Variants of an antibody Fv against cerato-platanin

The target is cerato-platanin from Ceratocystis fimbriata f. sp. platani: VSISYDPIYAADLSMGSVACSNGDHGLMAQYPTLGEVPGFPNVGGIPDIAGWDSPSCGTCWKVTIPNGNSIFIRGVDSGRGGFNVNPTAFTKLVGSTEAGRVDNVNYVQVDLSNCINGAN

The starting Fv, numbered sequentially along each chain: VH: QVQLVQSGAEVKKPGASVKVSCKASGYTFTSYEIHWVRQAPGQGLEWMGYIYPGYGETKYAQNFQDRVTMTRDTSISTAYMELSRLRSDDTAVYYCARAERGPNGQLTFLYWGQGTTVTVSS VL: DIVMSQSPSSLSASVGDRVTITCKSSQSVYYISQGINLLAWYQQKPGKSPKLLIYWASNRASGVPDRFSGSGSGTDFTLTISSLQPEDFATYYCQQSYRNYTFGQGTKLEIK

Computed backbone of the complex, before any changes:
Amino acid sequence: VSISYDPIYAADLSMGSVACSNGDHGLMAQYPTLGEVPGFPNVGGIPDIAGWDSPSCGTCWKVTIPNGNSIFIRGVDSGRGGFNVNPTAFTKLVGSTEAGRVDNVNYVQVDLSNCINGAN
Amino acid sequence: QVQLVQSGAEVKKPGASVKVSCKASGYTFTSYEIHWVRQAPGQGLEWMGYIYPGYGETKYAQNFQDRVTMTRDTSISTAYMELSRLRSDDTAVYYCARAERGPNGQLTFLYWGQGTTVTVSS
Amino acid sequence: DIVMSQSPSSLSASVGDRVTITCKSSQSVYYISQGINLLAWYQQKPGKSPKLLIYWASNRASGVPDRFSGSGSGTDFTLTISSLQPEDFATYYCQQSYRNYTFGQGTKLEIK
């Protein structure tokens, strides 16, 4: 899959704007804005969230690019088959936003503590 | 059938406050943001902010931040907008609207209240 | 805030005319993760609440005649009415929902 960034993922974004909003698996009841989600700014759209109220909402993923760098991303939104993350998280992983997208990304679900209490 | 029914017209003096109600029916009130939009005579639409009734979270447009309060009473499915320290340029029609989401999920306003005219005159 | 600029502010046209209204945003309103432009168009007649015409830049809302179409992406958007009807004389607003909610200043469409 690929990883890119989405400038929409600012701290003040309403959780009502993303796939993981209300419903049984949504995060909005606990975290009204994106900045309140534990793991921010390392958040975004992920492949396993196909749409609204996905069972994969709030899950944590280790994302590794071809040069070996990795980051932990907490899923809050659909990714349209890839990762689309907060620009700060993308810059931390890639070094800048200039490339726009990185292909051939490896990813694996990891324990949530990595996103909340992790070394990112 | 989703409905938003607003309270009646108000006439106020400068310096007073106004509280407009918006009663929702036909859907789960706590699941959708209620937004407030005003329109001064002959002018365009101006977004004021929203409340998410599920837990009462609010966000206000910057130019209303210090004068507006949005609340709700979930027991009667009603949202409120209160604007304080009224000035003559607050004369407008005030609308409530429900933000769409989910599969239609793009944060547009399909359902609007009928509007509440607030007149502020000395 | 994202500023929405509509053009023209007003226009006069005759029944049957093709009309084009433009809307520019001060920054992109393209929601990359969902692949949609967070841009809507509303119609408003005097004394009435706004009516949603177009969502996601190009999708007609239910019950909206197909003479209304929307196009554009990113920062530049267009509403087109292909053949004006008497009931189309109204004010039209664009609105972004990418960061907060802001409306264009409106385009008043009047009978020539």

All structures and binding outcomes here are computed, and none is a laboratory measurement.

1. What follows from heavy-chain R to E at position 101, with light-chain Y to F at position 31 and R to S at position 99? Prediction: The variant ranks far lower than the start and cannot be placed reliably on the target. Heavy-chain R101 had hydrogen-bonded to target S21, light-chain Y31 to target S17 and D77, and light-chain R99 had formed a salt bridge with target D12. Removing these polar groups together probably explains the drop.

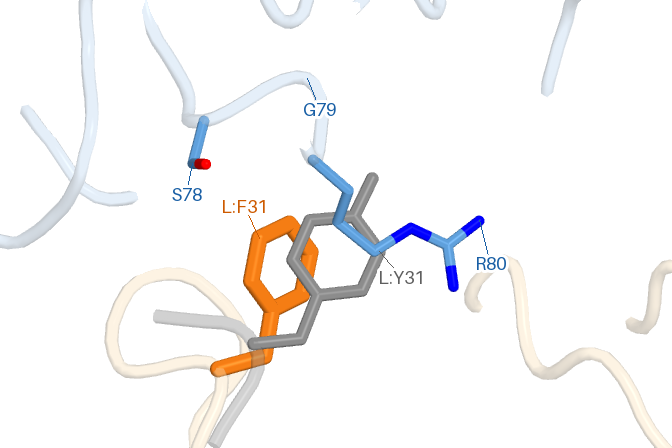
Light-chain Y to F at position 31 near target S78, G79 and R80, with the old binder laid onto the new pose, the old side chain gray, the new one orange and target residues blue. The close-ups each come from a single predicted structure, whose polar contacts are dashed; some don't hold up in repeat predictions, and the text doesn't count them.

2. How does the start respond to heavy-chain E to H at position 57 and N to Y at position 104? Prediction: Predicted binding is greatly improved, and this becomes the running best. Heavy-chain E57 lay against target P32, close to the similarly charged target E36. Histidine keeps the P32 contact, adds target M28 and plausibly relieves the repulsion. Position 104 has no steady contact either way, so histidine is the likelier contributor, though neither mutation is tested alone.

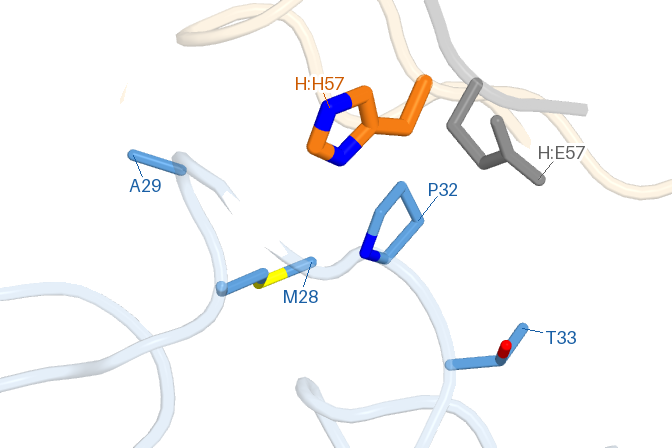
Heavy-chain E to H at position 57, with target M28, A29, P32 and T33.

3. What if heavy-chain Y to V at position 55 accompanies light-chain S to H at position 33? Prediction: The pair is computed to be highly unfavorable, with no dependable binding pose. In the running best, heavy-chain Y55 rests on target M28 and A29, while light-chain S33 hydrogen-bonds to target D6 and Y9. Histidine may be too bulky for the serine's site, and valine offers less surface than tyrosine.

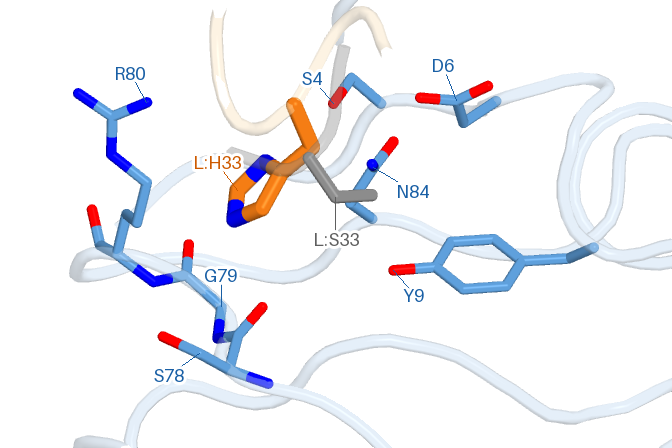
Light-chain S to H at position 33, with target D6, Y9 and N84.

4. What is the effect of light-chain Q to Y at position 34 and R to Y at position 99? Prediction: Predicted binding is essentially unchanged, and neither mutation is kept. Light-chain Y34 retains a hydrogen bond to target D77 but trades those to target S78 for packing. Light-chain Y99 replaces the salt bridge to target D12 with a hydrogen bond and packing. New heavy-chain contacts may offset the hydrogen bonds lost at light-chain I32 and S33.

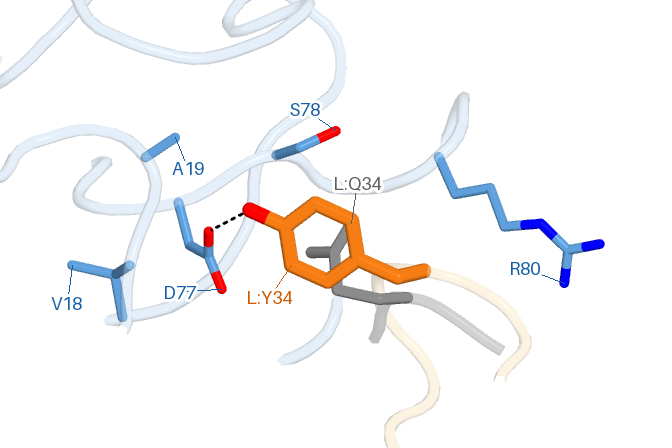
Light-chain Q to Y at position 34, with target D77, S78 and R80.

5. Where does a variant rank with heavy-chain Y to M at position 55 and light-chain Y to I at position 98? Prediction: It ranks lower than the running best. The methionine meets target P32 instead of M28 and A29. The isoleucine still touches target I8 but has no hydroxyl to hydrogen-bond with its backbone. Either change could account for the decline.

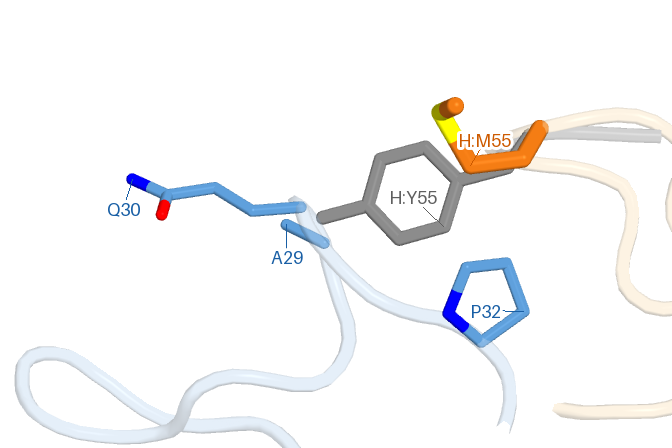
Heavy-chain Y to M at position 55, with target A29, Q30 and P32 and the old binder overlaid on the new pose.

6. What comes of heavy-chain Y to I at position 55, plus light-chain S to Y at position 33 and Q to W at position 34? Prediction: Predicted binding is sharply reduced, and the pose is uncertain. Light-chain S33 and Q34 had supplied hydrogen bonds to target D6, Y9, D77 and S78. Adjacent large rings may crowd this polar patch, while the heavy chain also gives up its ring against target M28 and A29.

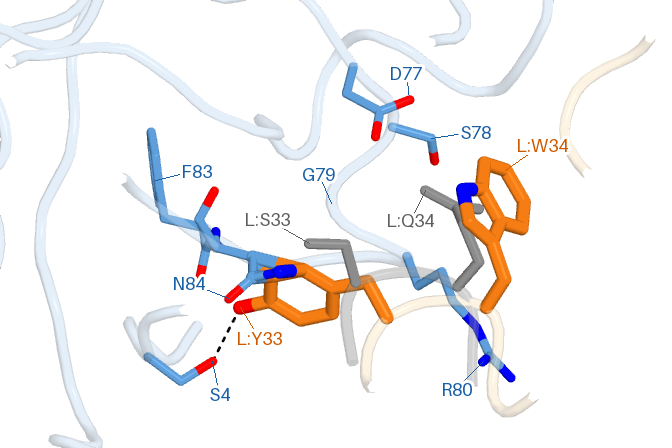
Light-chain S to Y at position 33 and Q to W at position 34, with target D77, S78, R80 and N84.

7. How do heavy-chain R to T at position 101 and light-chain Y to R at position 31 fare? Prediction: They rank about level with the running best, which stays. The threonine exchanges a hydrogen bond to the target G16 backbone for one to target N22. Light-chain R31 preserves the contacts with target I8 and S17 and forms a salt bridge with target D77. Its long, polar-tipped side chain seems able to stand in for tyrosine, although neighboring I32 loses contact with target D6.

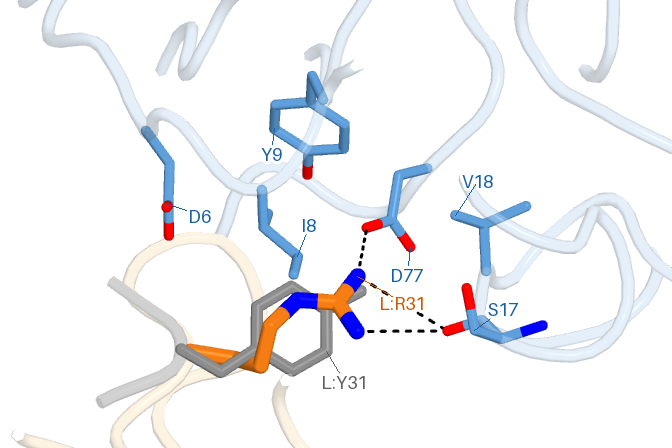
Light-chain Y to R at position 31, with target I8, S17 and D77.

8. What happens with heavy-chain H to K at position 57, alongside light-chain S to H at position 33 and R to S at position 99? Prediction: These mutations are predicted to diminish binding severely. They replace residues that contacted target M28 and P32, D6 and Y9, and D12, respectively. The new pose is too uncertain to interpret, but the histidine shared with variant 3 again suggests limited room at light-chain position 33.

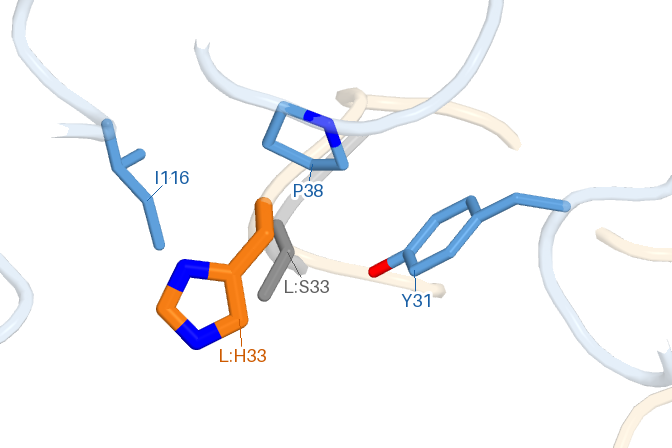
Light-chain S to H at position 33, with target Y31, P38 and I116 and the old binder overlaid on the new pose.

9. What do heavy-chain K to R at position 59 and P to T at position 103 do? Prediction: The pair is predicted to boost binding, and both mutations enter the running best. Arginine hydrogen-bonds to the backbone of target D12, just as lysine did. Threonine only grazes target W52, where proline had no steady contact. These small differences do not explain the gain.

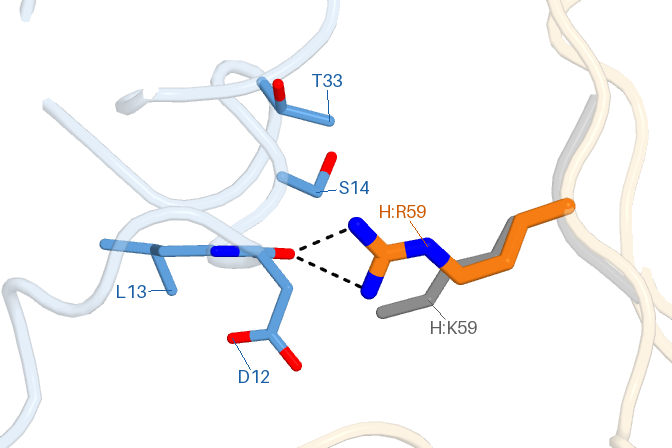
Heavy-chain K to R at position 59, with target D12, L13, S14 and T33.

10. How does heavy-chain G to S at position 105 combine with light-chain S to V at position 33? Prediction: The combination ranks far lower. Valine keeps the backbone hydrogen bond to target D6 and lies against target Y9, G79 and N84, but it cannot make serine's side-chain hydrogen bonds. Light-chain Q34 also loses its bond to target S78. Heavy-chain position 105 gives up only a faint contact with target S17, so the valine is the likelier cause.

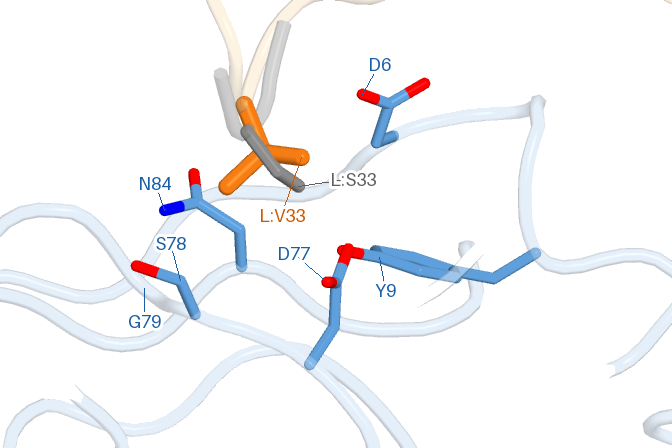
Light-chain S to V at position 33, with target D6, Y9, G79 and N84.

11. What results from heavy-chain Y to N at position 55 and R to K at position 59, with light-chain R to S at position 99? Prediction: Predicted binding is reduced. Asparagine merely brushes target M28, A29 and P32. Serine loses the salt bridge to target D12 and the hydrogen bonds to the backbone of target P7 and I8. Heavy-chain K59 forms its own salt bridge with D12, apparently without making up the difference.

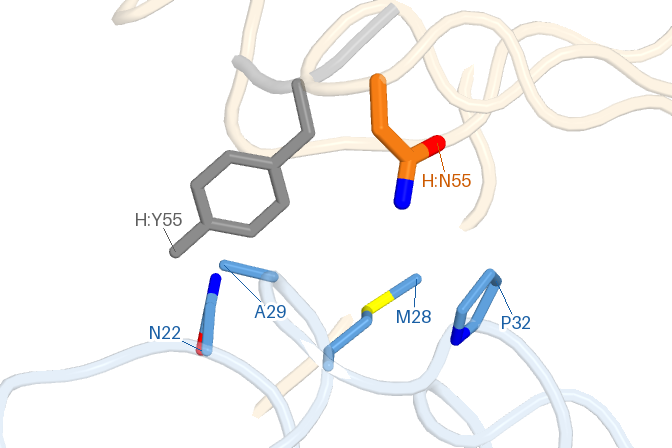
Heavy-chain Y to N at position 55, with target M28, A29 and P32.

12. What about heavy-chain Y to T at position 55 with light-chain I to Q at position 32? Prediction: This is computed to be strongly unfavorable. Threonine contacts target P32 in place of M28 and A29. Glutamine keeps the backbone hydrogen bond to target D6, loses the one to target R80, and shifts its packing from D6 to target N84. This variant alone cannot separate the two effects.

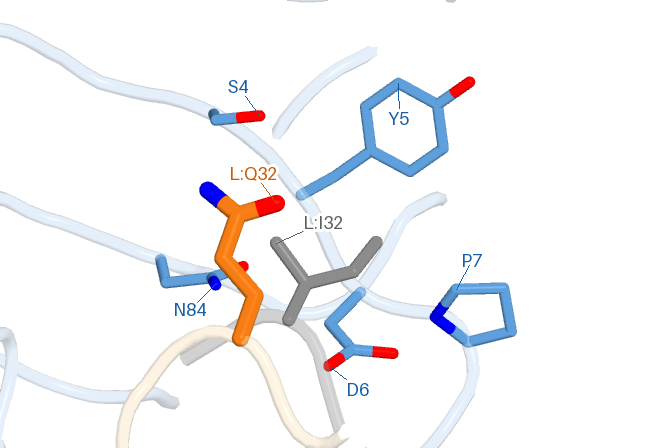
Light-chain I to Q at position 32, with target D6, P7 and N84.

13. How does the ranking respond to heavy-chain R to K at position 59, with light-chain I to G at position 32 and Q to F at position 34? Prediction: The variant ranks much lower, even though lysine gains a salt bridge to target D12. Glycine has no side chain to set against target D6, and the backbone bond to target R80 disappears. Phenylalanine touches target D77 and S78 without glutamine's hydrogen bond. A more flexible, less anchored light-chain loop is a plausible reason.

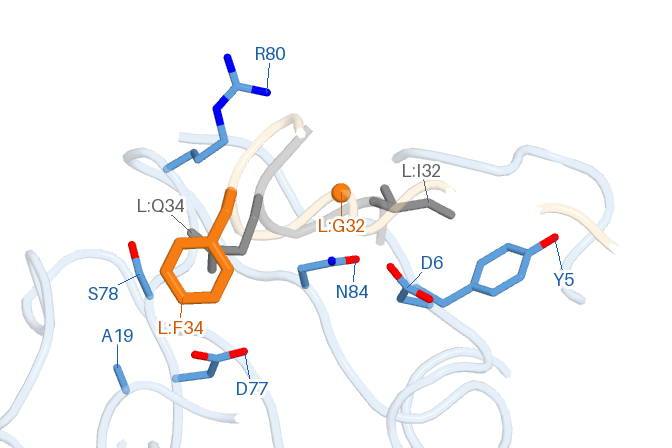
Light-chain I to G at position 32 and Q to F at position 34, with target D6, D77, S78 and R80.

14. What is expected from heavy-chain Y to T at position 55 and Y to S at position 104, plus light-chain I to G at position 32? Prediction: Together they are predicted to diminish binding greatly. Threonine rests on target A29 and P32, and serine loses only a glancing contact with target S17. Glycine retains the backbone bonds to target D6 and R80 but lacks isoleucine's packing. Replacement of light-chain I32 is common to variants 12 to 14, which suggests that its side chain matters.

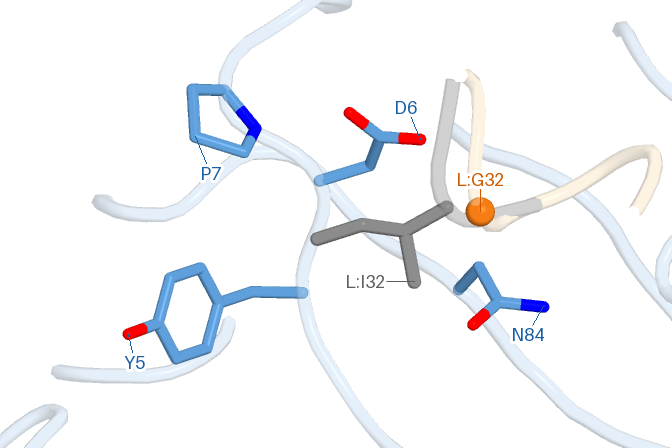
Light-chain I to G at position 32, with target Y5, D6, P7 and N84.

15. Where do heavy-chain S to M at position 31 and Y to W at position 55 leave the design? Prediction: It ranks lower than the running best. Methionine makes fuller contact with target N22. Tryptophan leaves target M28, hydrogen-bonds to the target A29 backbone and spreads over A29, Q30 and P32. Meanwhile, heavy-chain Y50 and Y52 lose hydrogen bonds to target S14 and N22. This mix of gains and losses offers no clear explanation.

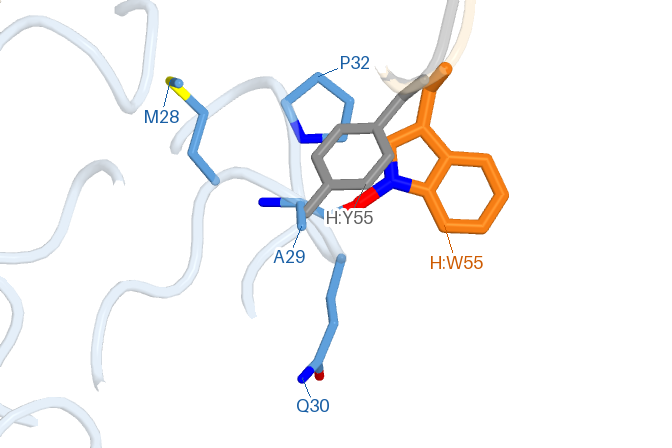
Heavy-chain Y to W at position 55, with target M28, A29, Q30 and P32 and the old binder overlaid on the new pose.

16. What follows from heavy-chain Y to T at position 50 and light-chain G to Q at position 35? Prediction: Predicted binding is about the same, so neither mutation is carried forward. Threonine loses tyrosine's hydrogen bond to target S14, while glutamine lies against target R80, which glycine scarcely reached. The effects may cancel, or both may be small.

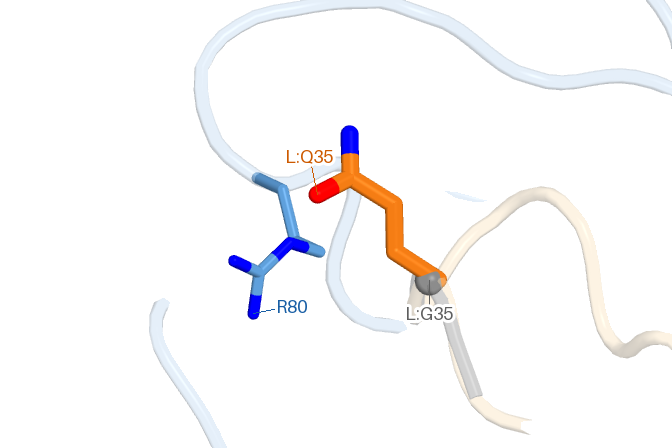
Light-chain G to Q at position 35, with target R80.

17. What is the outcome of heavy-chain Y to T at position 55, R to H at position 101 and T to P at position 103? Prediction: The variant ranks slightly higher and becomes the running best. Where arginine only skimmed target N22 and W52, histidine hydrogen-bonds to the target G16 backbone and sits against G16 and M28. The restored proline meets target W52, and threonine contacts target A29 and P32. Histidine may compensate for the M28 contact lost at position 55, though its contribution is not isolated.

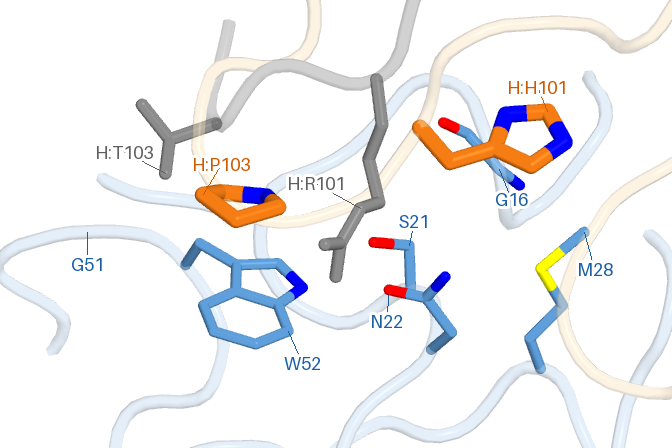
Heavy-chain R to H at position 101 and T to P at position 103, with target G16, N22, M28 and W52.

Variant 17 is the overall best and ranks far higher than the start. It differs by heavy-chain T55, H57, R59, H101 and Y104, with the light chain unchanged.

Its sequence: VH: QVQLVQSGAEVKKPGASVKVSCKASGYTFTSYEIHWVRQAPGQGLEWMGYIYPGTGHTRYAQNFQDRVTMTRDTSISTAYMELSRLRSDDTAVYYCARAEHGPYGQLTFLYWGQGTTVTVSS VL: DIVMSQSPSSLSASVGDRVTITCKSSQSVYYISQGINLLAWYQQKPGKSPKLLIYWASNRASGVPDRFSGSGSGTDFTLTISSLQPEDFATYYCQQSYRNYTFGQGTKLEIK

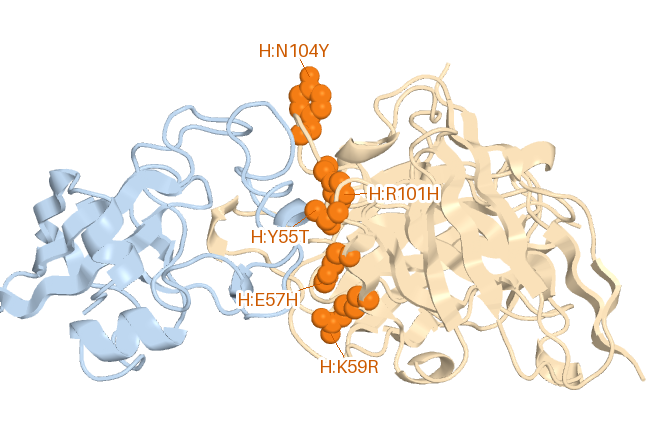
The final complex, with the target pale blue, the binder pale orange and side chains that differ from the start as orange spheres.

The predictions favor a light chain that supplies hydrogen bonds around the target's acidic D6 and D77. Its Y31 and Y98 combine such bonds with packing against target I8, and arginine appears tolerable at position 31. Light-chain position 32 seems to need the branched, nonpolar isoleucine, and position 33 the small, polar serine. Every variant replacing either ranks far lower, although each carries other mutations too. At light-chain positions 34 and 99, side chains that can reach the target and donate hydrogen bonds appear suitable, including tyrosine.

On the heavy chain, the predictions favor histidine over an acid at position 57, near target P32 and E36, and arginine at position 59, facing target D12. They lean slightly toward H101 and P103 against target G16, M28 and W52, a setting in which a compact threonine serves at position 55. They argue against changing light-chain I32 or S33, or removing the polar reach of light-chain Y98 and R99, and they give no reason to assume that a larger side chain helps simply because it touches more of the target.